A tryptophan at the end of a largely nonpolar loop marks this binding site on the target, an ASCH domain-containing protein. The binder is a helical miniprotein of 90 residues. All structures and binding effects described here are computed, and none is an experimental measurement.

The target sequence is: MKGLLIRSPWIDLILEGKKTWEIRGSNTKKRGRIGLIKSGSGIVYGTVNIVESKELTLDEYKNGSHLHCVSSEDTIQLPYKKTYAWVLDNPIIYDTPIPYQHPMGAVIWVDLSKALNIK

The starting binder sequence is: QKLSRKDRRFVLRTLKSVFARYPDLDIDEKSEAFNEAFKRIYKVLRKSASKAEIRAIFRRLEDFLQGMLQRDKPFTLDELEEEFEKEFGQ

A model of the two together, with the target as the first chain:
């Protein structure tokens, strides 16, 4: 399972089910369940399912404020040259957050199949 | 402890090359490019720093890059450099 590094407050909103669009400047081919890692914590707090990655028009970005949780006043322009919504569903919060061994230089994806199997 | 001026400029040039070469790449391809860049940076820093010191530097670089990658507006390479010097230039 791959883990996605996400900063606060966005990771909290995803885990709570409030944020279903993760806004990124890049497409992703990953689908299915991914881990959610709070950036800098060394801890996996839960998982979420990636359903699709769709490029947004400005109108879609403006109309998606309730999904991506960026306030409507900050949606005047697209945040990236190409702006994508990674559509998420079915967040799971771990009762006990799981420490992992962070591989040096990982800034987007962590291979948790390796990072969680370390004694 | 702190990056020397020489090492700081090498790190910045290496990071700028990643951002300049992959404008249309998907996030998985960008993730691999950063992994490779960090390997190169590690080899250079290991000449003058311990593994523990490099881990501390890398945590700061990772936080910086995650901030730039999750930024709420576009940035130029000049803006990347400006933010980098703000964080690492003391």

The binder's second and third helices lie against the target loop from H102 to I108, which leads into that tryptophan, W109. The start of the second helix also meets target residues S26 to K30, while the end of the third helix and the loop after it reach target R7, R24, P79 and Y80. Each mutant carries one replacement in the binder and is compared with the template, meaning the best design so far, initially the starting sequence.

I to Q at position 27 is predicted to be neutral. The isoleucine rests against target S26, T28, W86 and I108. Glutamine loses T28 but adds a hydrogen bond to S26, and the backbone hydrogen bond with target N27 survives. Loss and gain may roughly cancel, and the template keeps isoleucine.

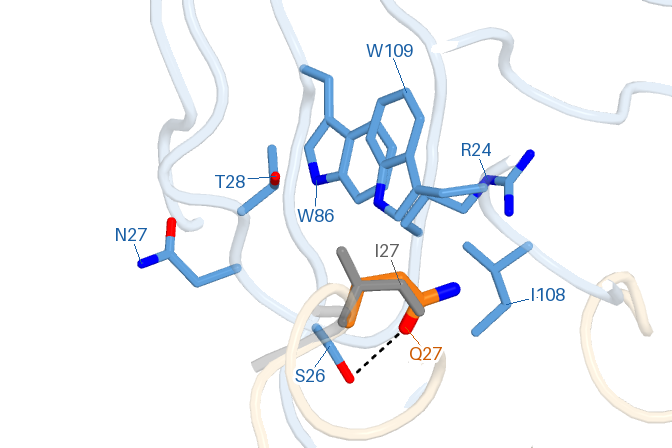
I to Q at position 27, with the old side chain gray, the new one orange, and target residues including S26, N27, W86 and I108 blue. Each close-up shows one of several predicted models, with close polar atoms joined by dashes; a bond that most other predictions lack is treated as absent in the text.

Q to T at position 66 leaves predicted binding about the same. Glutamine touches target L5 and V107 and hydrogen-bonds to S39, whereas the shorter threonine reaches only V107. The contacts with L5 and S39 therefore seem dispensable here, although the template retains Q66.

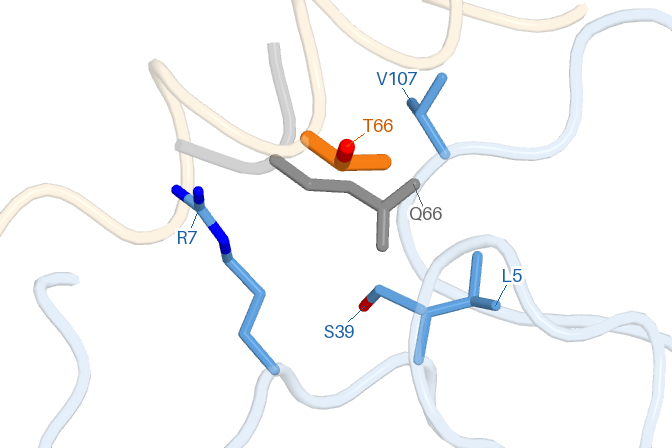
Q to T at position 66, with target L5, S39 and V107.

With L to Y at position 69, the modelled interface deteriorates. Both side chains touch target I108, so the differences lie elsewhere: binder F34 gains contact with I108, but binder E62 and D28 lose their packing against target V107 and K30, respectively. The larger ring may unsettle its neighbours, and leucine stays.

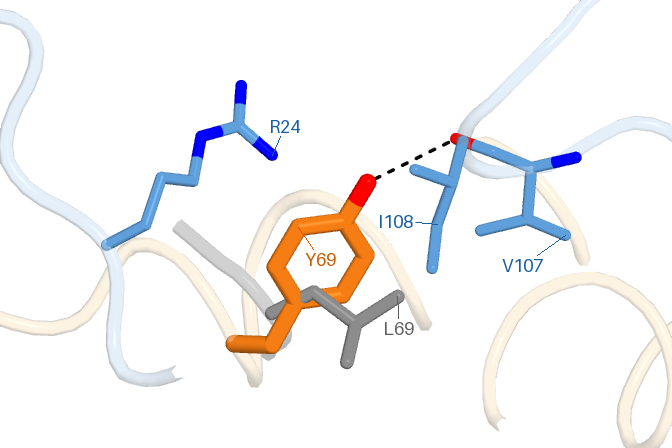
L to Y at position 69, beside target R24, V107 and I108.

D to E at position 63 is expected to have little effect on affinity. Aspartate only grazes target R7, and glutamate finds no lasting partner. A replacement that preserves charge at the fringe of the site probably has little to disturb. The template is unchanged.

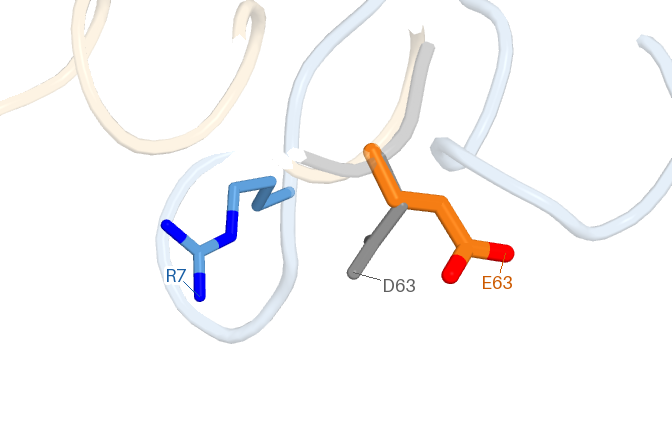
D to E at position 63, near target R7.

S to E at position 31 is also predicted to be neutral and is set aside. Serine lies against target I108 and W109, while glutamate keeps only W109, and binder D28 loses its packing against target K30. The longer, charged side chain appears to be tolerated without adding anything useful.

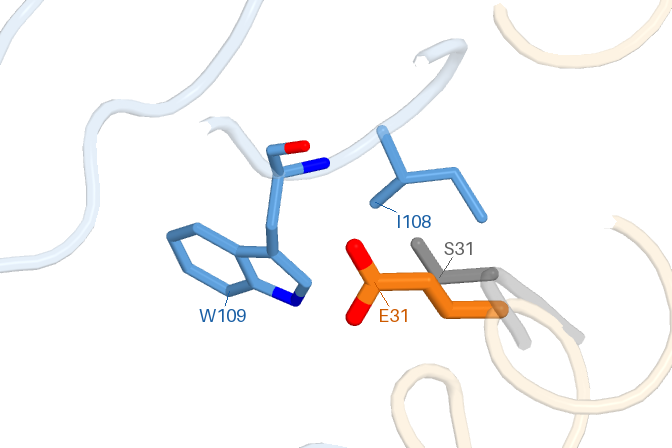
S to E at position 31, with target I108 and W109.

The modelled interface holds steady with D to E at position 28. Aspartate forms a salt bridge with target K30 and a hydrogen bond to W109; glutamate exchanges these for a hydrogen bond to target T28. Elsewhere, binder F34 gains target I108 and binder Y42 loses target M104. The template keeps D28, but its exact partners seem negotiable, at least while the side chain remains acidic.

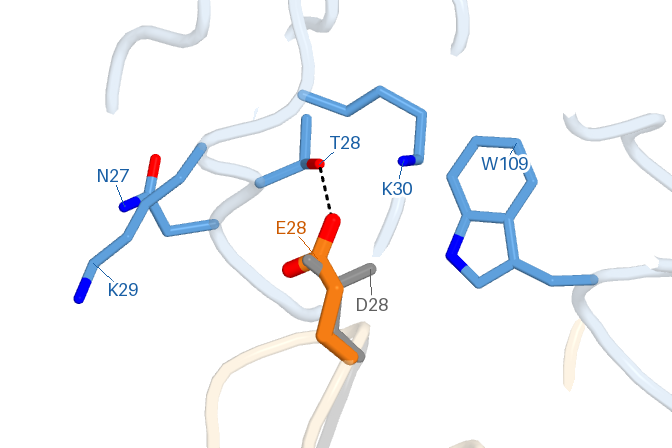
D to E at position 28, among target T28, K30 and W109.

D to T at position 26 makes little difference to predicted binding. Threonine preserves this loop residue's contact with target N27 and adds K29, while binder F34 again gains target I108 and binder Y42 loses M104. The contacts are redistributed without evident benefit, so aspartate remains.

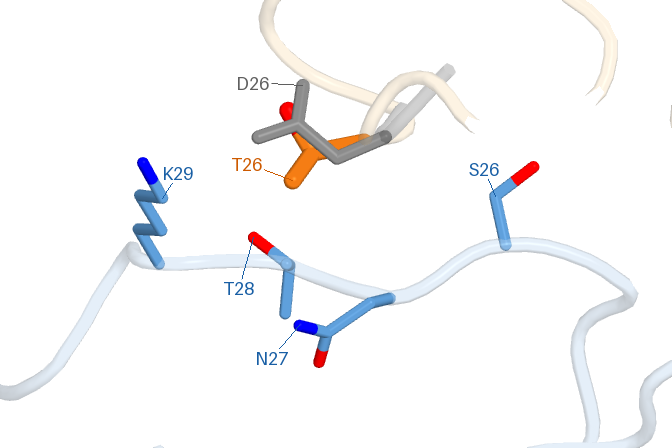
D to T at position 26, along target residues S26 to K29.

R to M at position 55 is predicted to be neutral. Either side chain lies against target M104, and the mutant adds a contact between binder Q70 and target I6. Arginine has a long aliphatic stem that methionine can mimic, which suggests that its charge matters little here. The template stays as it is.

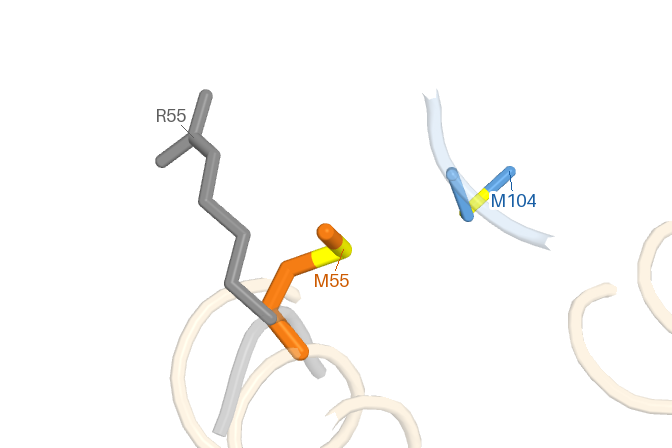
R to M at position 55, next to target M104.

D to R at position 28 is predicted to be strongly deleterious and is rejected. Arginine gives up the salt bridge with target K30 and the hydrogen bond to W109, and settles on no new partner. Binder Y42 also loses target M104. Since the neutral glutamate mutant shares these losses, the likelier causes are a positive charge placed near target K29 and K30 and the lack of any substitute hydrogen bond.

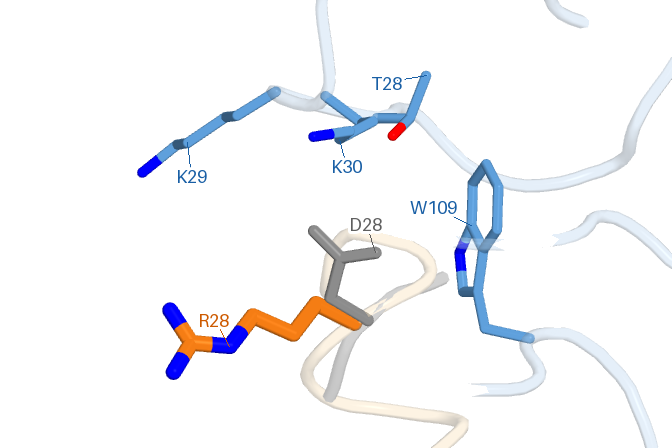
D to R at position 28, with target T28, K29, K30 and W109.

For P to A at position 74, expected affinity hardly moves. The binder's proline leans on target P79, whereas alanine makes a backbone hydrogen bond with it. Unlike proline, alanine has an amide hydrogen to donate, and one interaction plausibly offsets the other. Proline is retained.

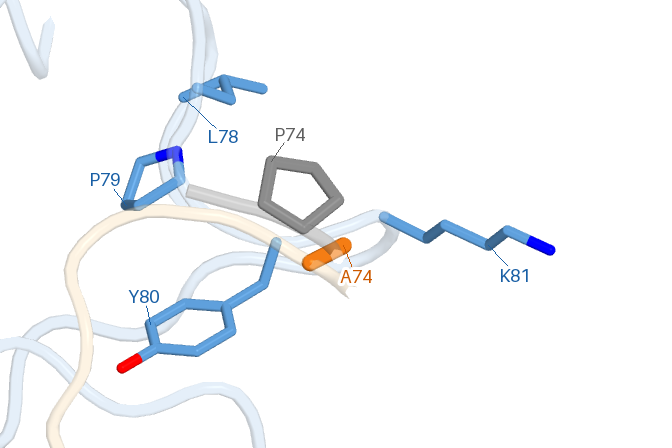
P to A at position 74, beside target L78, P79 and Y80.

R to M at position 71 is predicted to be neutral as well. Both residues hydrogen-bond to target Y80 through their backbone, which probably explains why the side chain matters so little. The template keeps arginine.

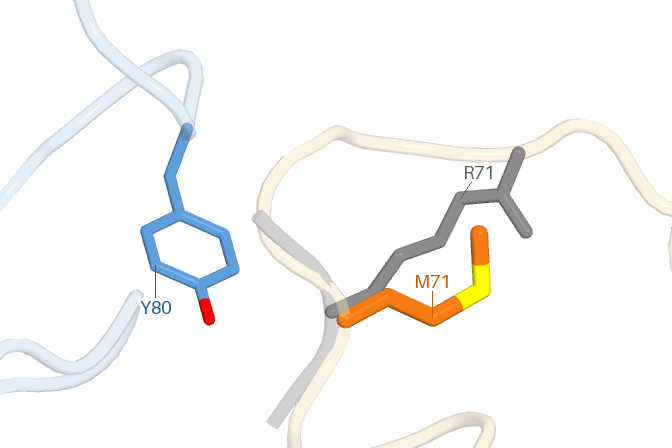
R to M at position 71, near target Y80.

K to L at position 30 is predicted to boost binding greatly. The binder's lysine hydrogen-bonds to target S26, while leucine instead sits against target I108. The first helix also engages, with binder Y22 meeting target G25 and Y80 and binder P23 meeting K81, although binder D28 loses its packing against target K30. Leucine is much easier to remove from water than lysine, so the gain may reflect both a better match to I108 and a closer fit nearby. This mutant becomes the template.

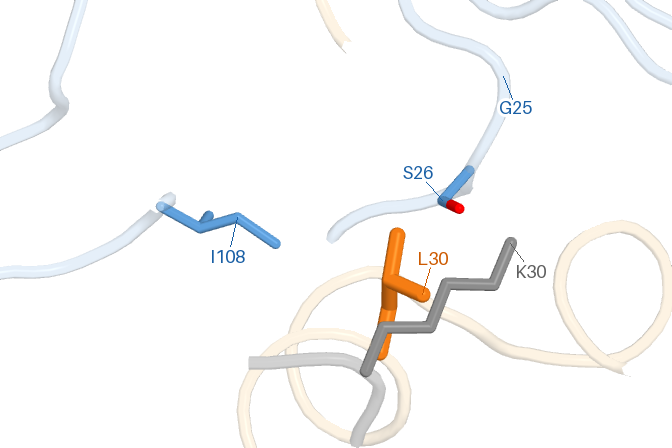
K to L at position 30, with target G25, S26 and I108.

On this new template, S to N at position 31 is predicted to be beneficial. Serine now touches only target I108, while asparagine touches both I108 and W109 and hydrogen-bonds to the W109 backbone. Its amide seems to have a suitable reach for the target strand. Glutamate makes no such bond, though it is modelled on the earlier template. N31 is carried forward with L30.

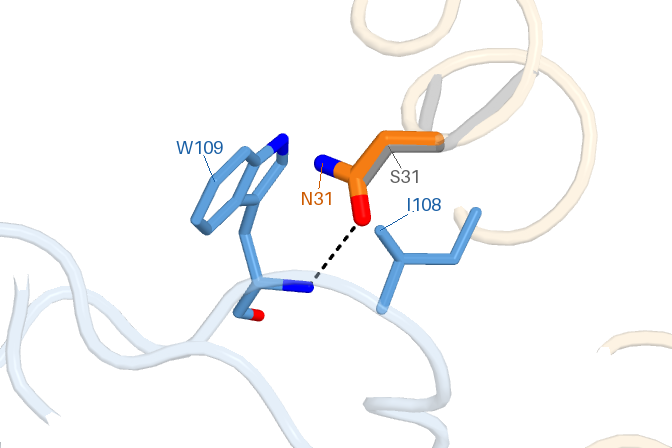
S to N at position 31, against target I108 and W109.

E to W at position 62 is expected to reduce affinity sharply. Glutamate hydrogen-bonds to target H102 and the backbone of G105, and nestles against G105 and V107. Tryptophan merely rests on H102. Binder L69 also loses target I108, and binder Q66 trades packing against target V107 for a hydrogen bond to its backbone. A bulky indole cannot accept hydrogen bonds as a carboxylate does, and it probably disturbs the fit along the loop. E62 stays.

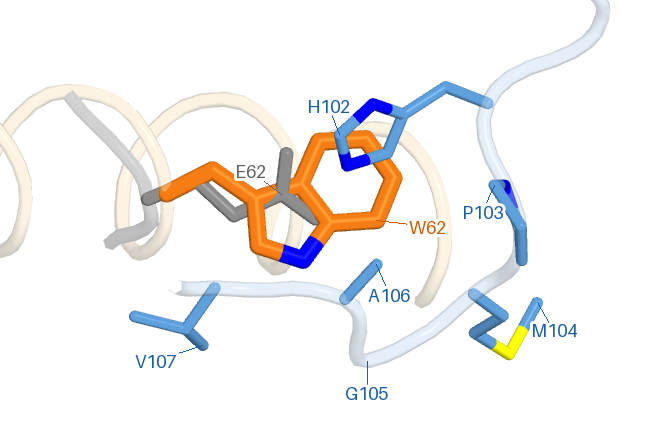
E to W at position 62, along the target loop from H102 to V107.

R to S at position 55 leaves the modelled interface about as good as before. Serine scarcely reaches target M104, which arginine contacts. Taken with the methionine mutant, this suggests that neither charge nor length is critical, perhaps because binder Y42 and F58 also cover M104. Arginine remains in the template.

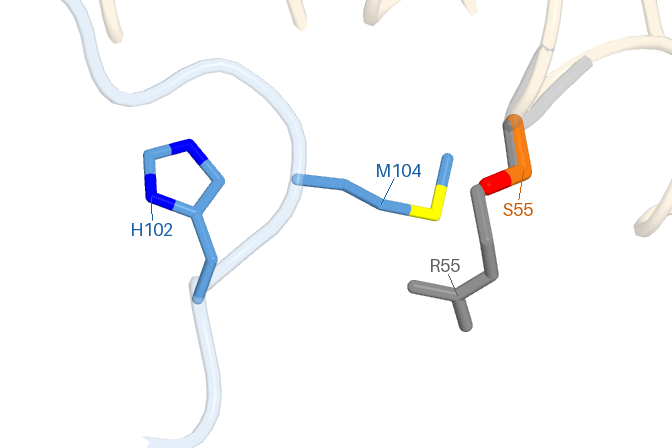
R to S at position 55, with target H102 and M104.

With D to L at position 72, the modelled interface improves. The binder's aspartate sits close to another negative charge, target D74. Leucine removes that pairing, settles against target W10, I23, P79 and Y80, and takes over from binder R71 in making a backbone hydrogen bond to Y80. Salt bridges also appear from binder D26 to target K29 and from binder D63 to target R7. Relief of repulsion and new nonpolar burial probably both contribute, but this mutant cannot separate them. L72 joins the template.

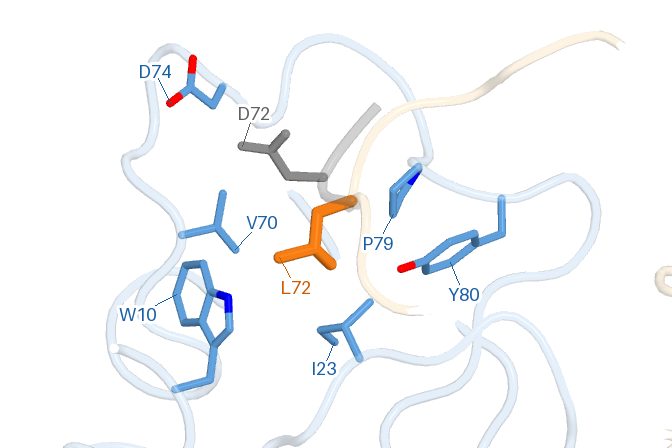
D to L at position 72, among target W10, I23, D74, P79 and Y80.

P to W at position 23 is predicted to be neutral. Proline touches target K81 and makes a backbone hydrogen bond to K82, while tryptophan keeps only the K81 contact. The large ring finds no additional partner, which may be why its size brings no benefit, and it is not adopted.

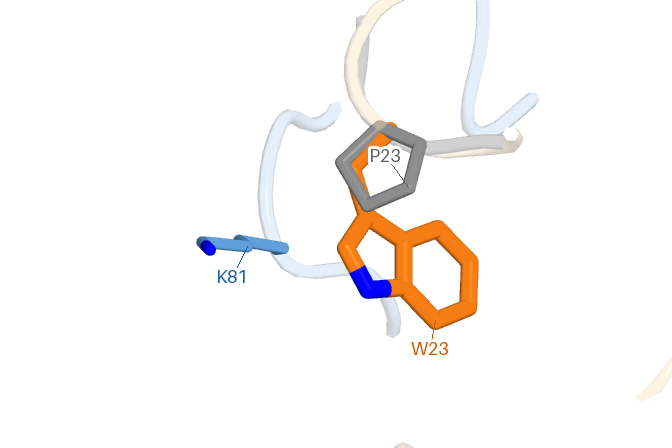
P to W at position 23, next to target K81.

L to R at position 69 is predicted to diminish binding. The backbone hydrogen bond that this position now makes to target Y80 persists, but arginine loses target I108 and brings its positive charge close to target R24. Binder Q66 rearranges its contacts, and binder P23 and I27 lose their links to target K82 and W109, respectively. Repulsion and lost packing are plausible causes. With tyrosine also unfavorable, a medium-sized aliphatic side chain seems to fit best, and leucine is kept.

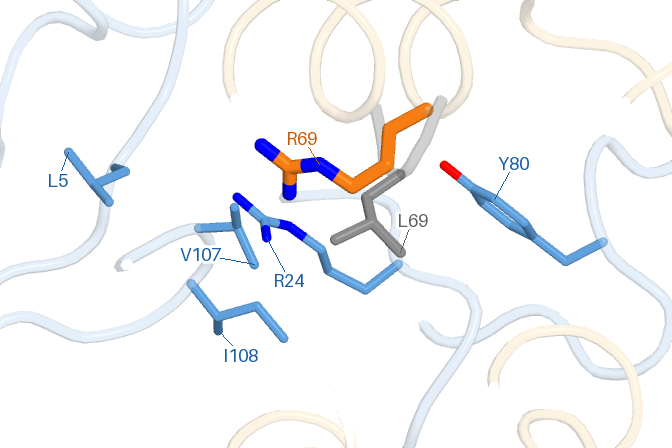
L to R at position 69, with target R24, Y80 and I108.

Q to E at position 66 is expected to leave affinity essentially unchanged. Glutamate has nearly the shape of glutamine and preserves the contacts with target L5 and V107 and the hydrogen bond to S39. Binder D63 adds a backbone hydrogen bond to target R7, without apparent benefit, so the template keeps glutamine.

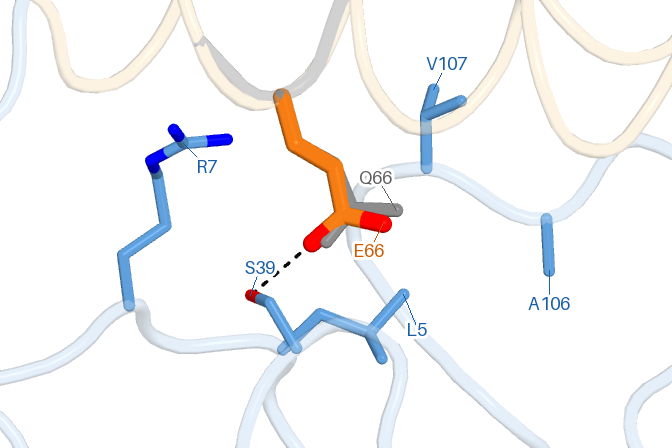
Q to E at position 66, near target L5, R7, S39 and V107.

The best design of the series combines K to L at position 30, S to N at position 31 and D to L at position 72. It is predicted to bind far better than the starting binder, and its interface is modelled with confidence.

Its sequence is: QKLSRKDRRFVLRTLKSVFARYPDLDIDELNEAFNEAFKRIYKVLRKSASKAEIRAIFRRLEDFLQGMLQRLKPFTLDELEEEFEKEFGQ

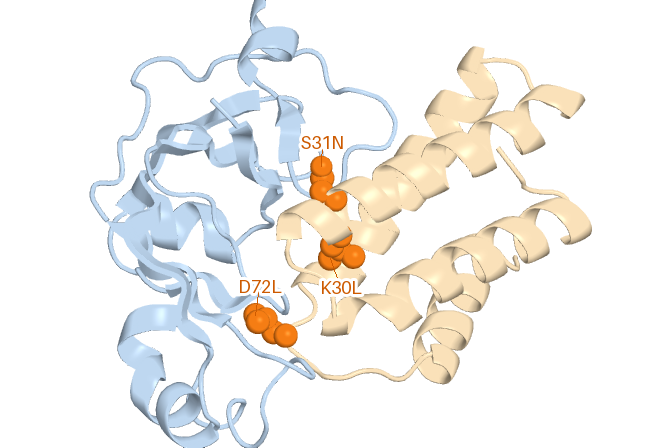
The whole final complex, with the target pale blue, the binder pale orange, and the side chains that differ from the start as orange spheres.

For this target, the predictions favor nonpolar cover for the loop from M104 to I108. Binder I27, L30 and L69 surround target I108; binder F34, F38 and L65 meet V107; and binder Y42 and F58 meet M104, although the last two groups are not varied here. A separate patch formed by target W10, I23, P79 and Y80 favors leucine over aspartate at binder position 72.

Among the binder's polar positions, the predictions favor glutamate at 62 to engage target H102 and the G105 backbone, and an acidic side chain of either length at 28, near target K29 and K30. Asparagine is preferred at 31, where it lies against target I108 and W109, although its hydrogen bond to the W109 backbone is absent from the final model. Binder positions 23, 26, 27, 55, 63, 66, 71 and 74 tolerate the replacements tried without gaining from them. The choices to avoid, according to the models, are arginine at 28 or 69 and aspartate at 72, each near a like charge on the target, lysine at 30 beside the nonpolar loop, and bulky aromatic rings at 62 or 69.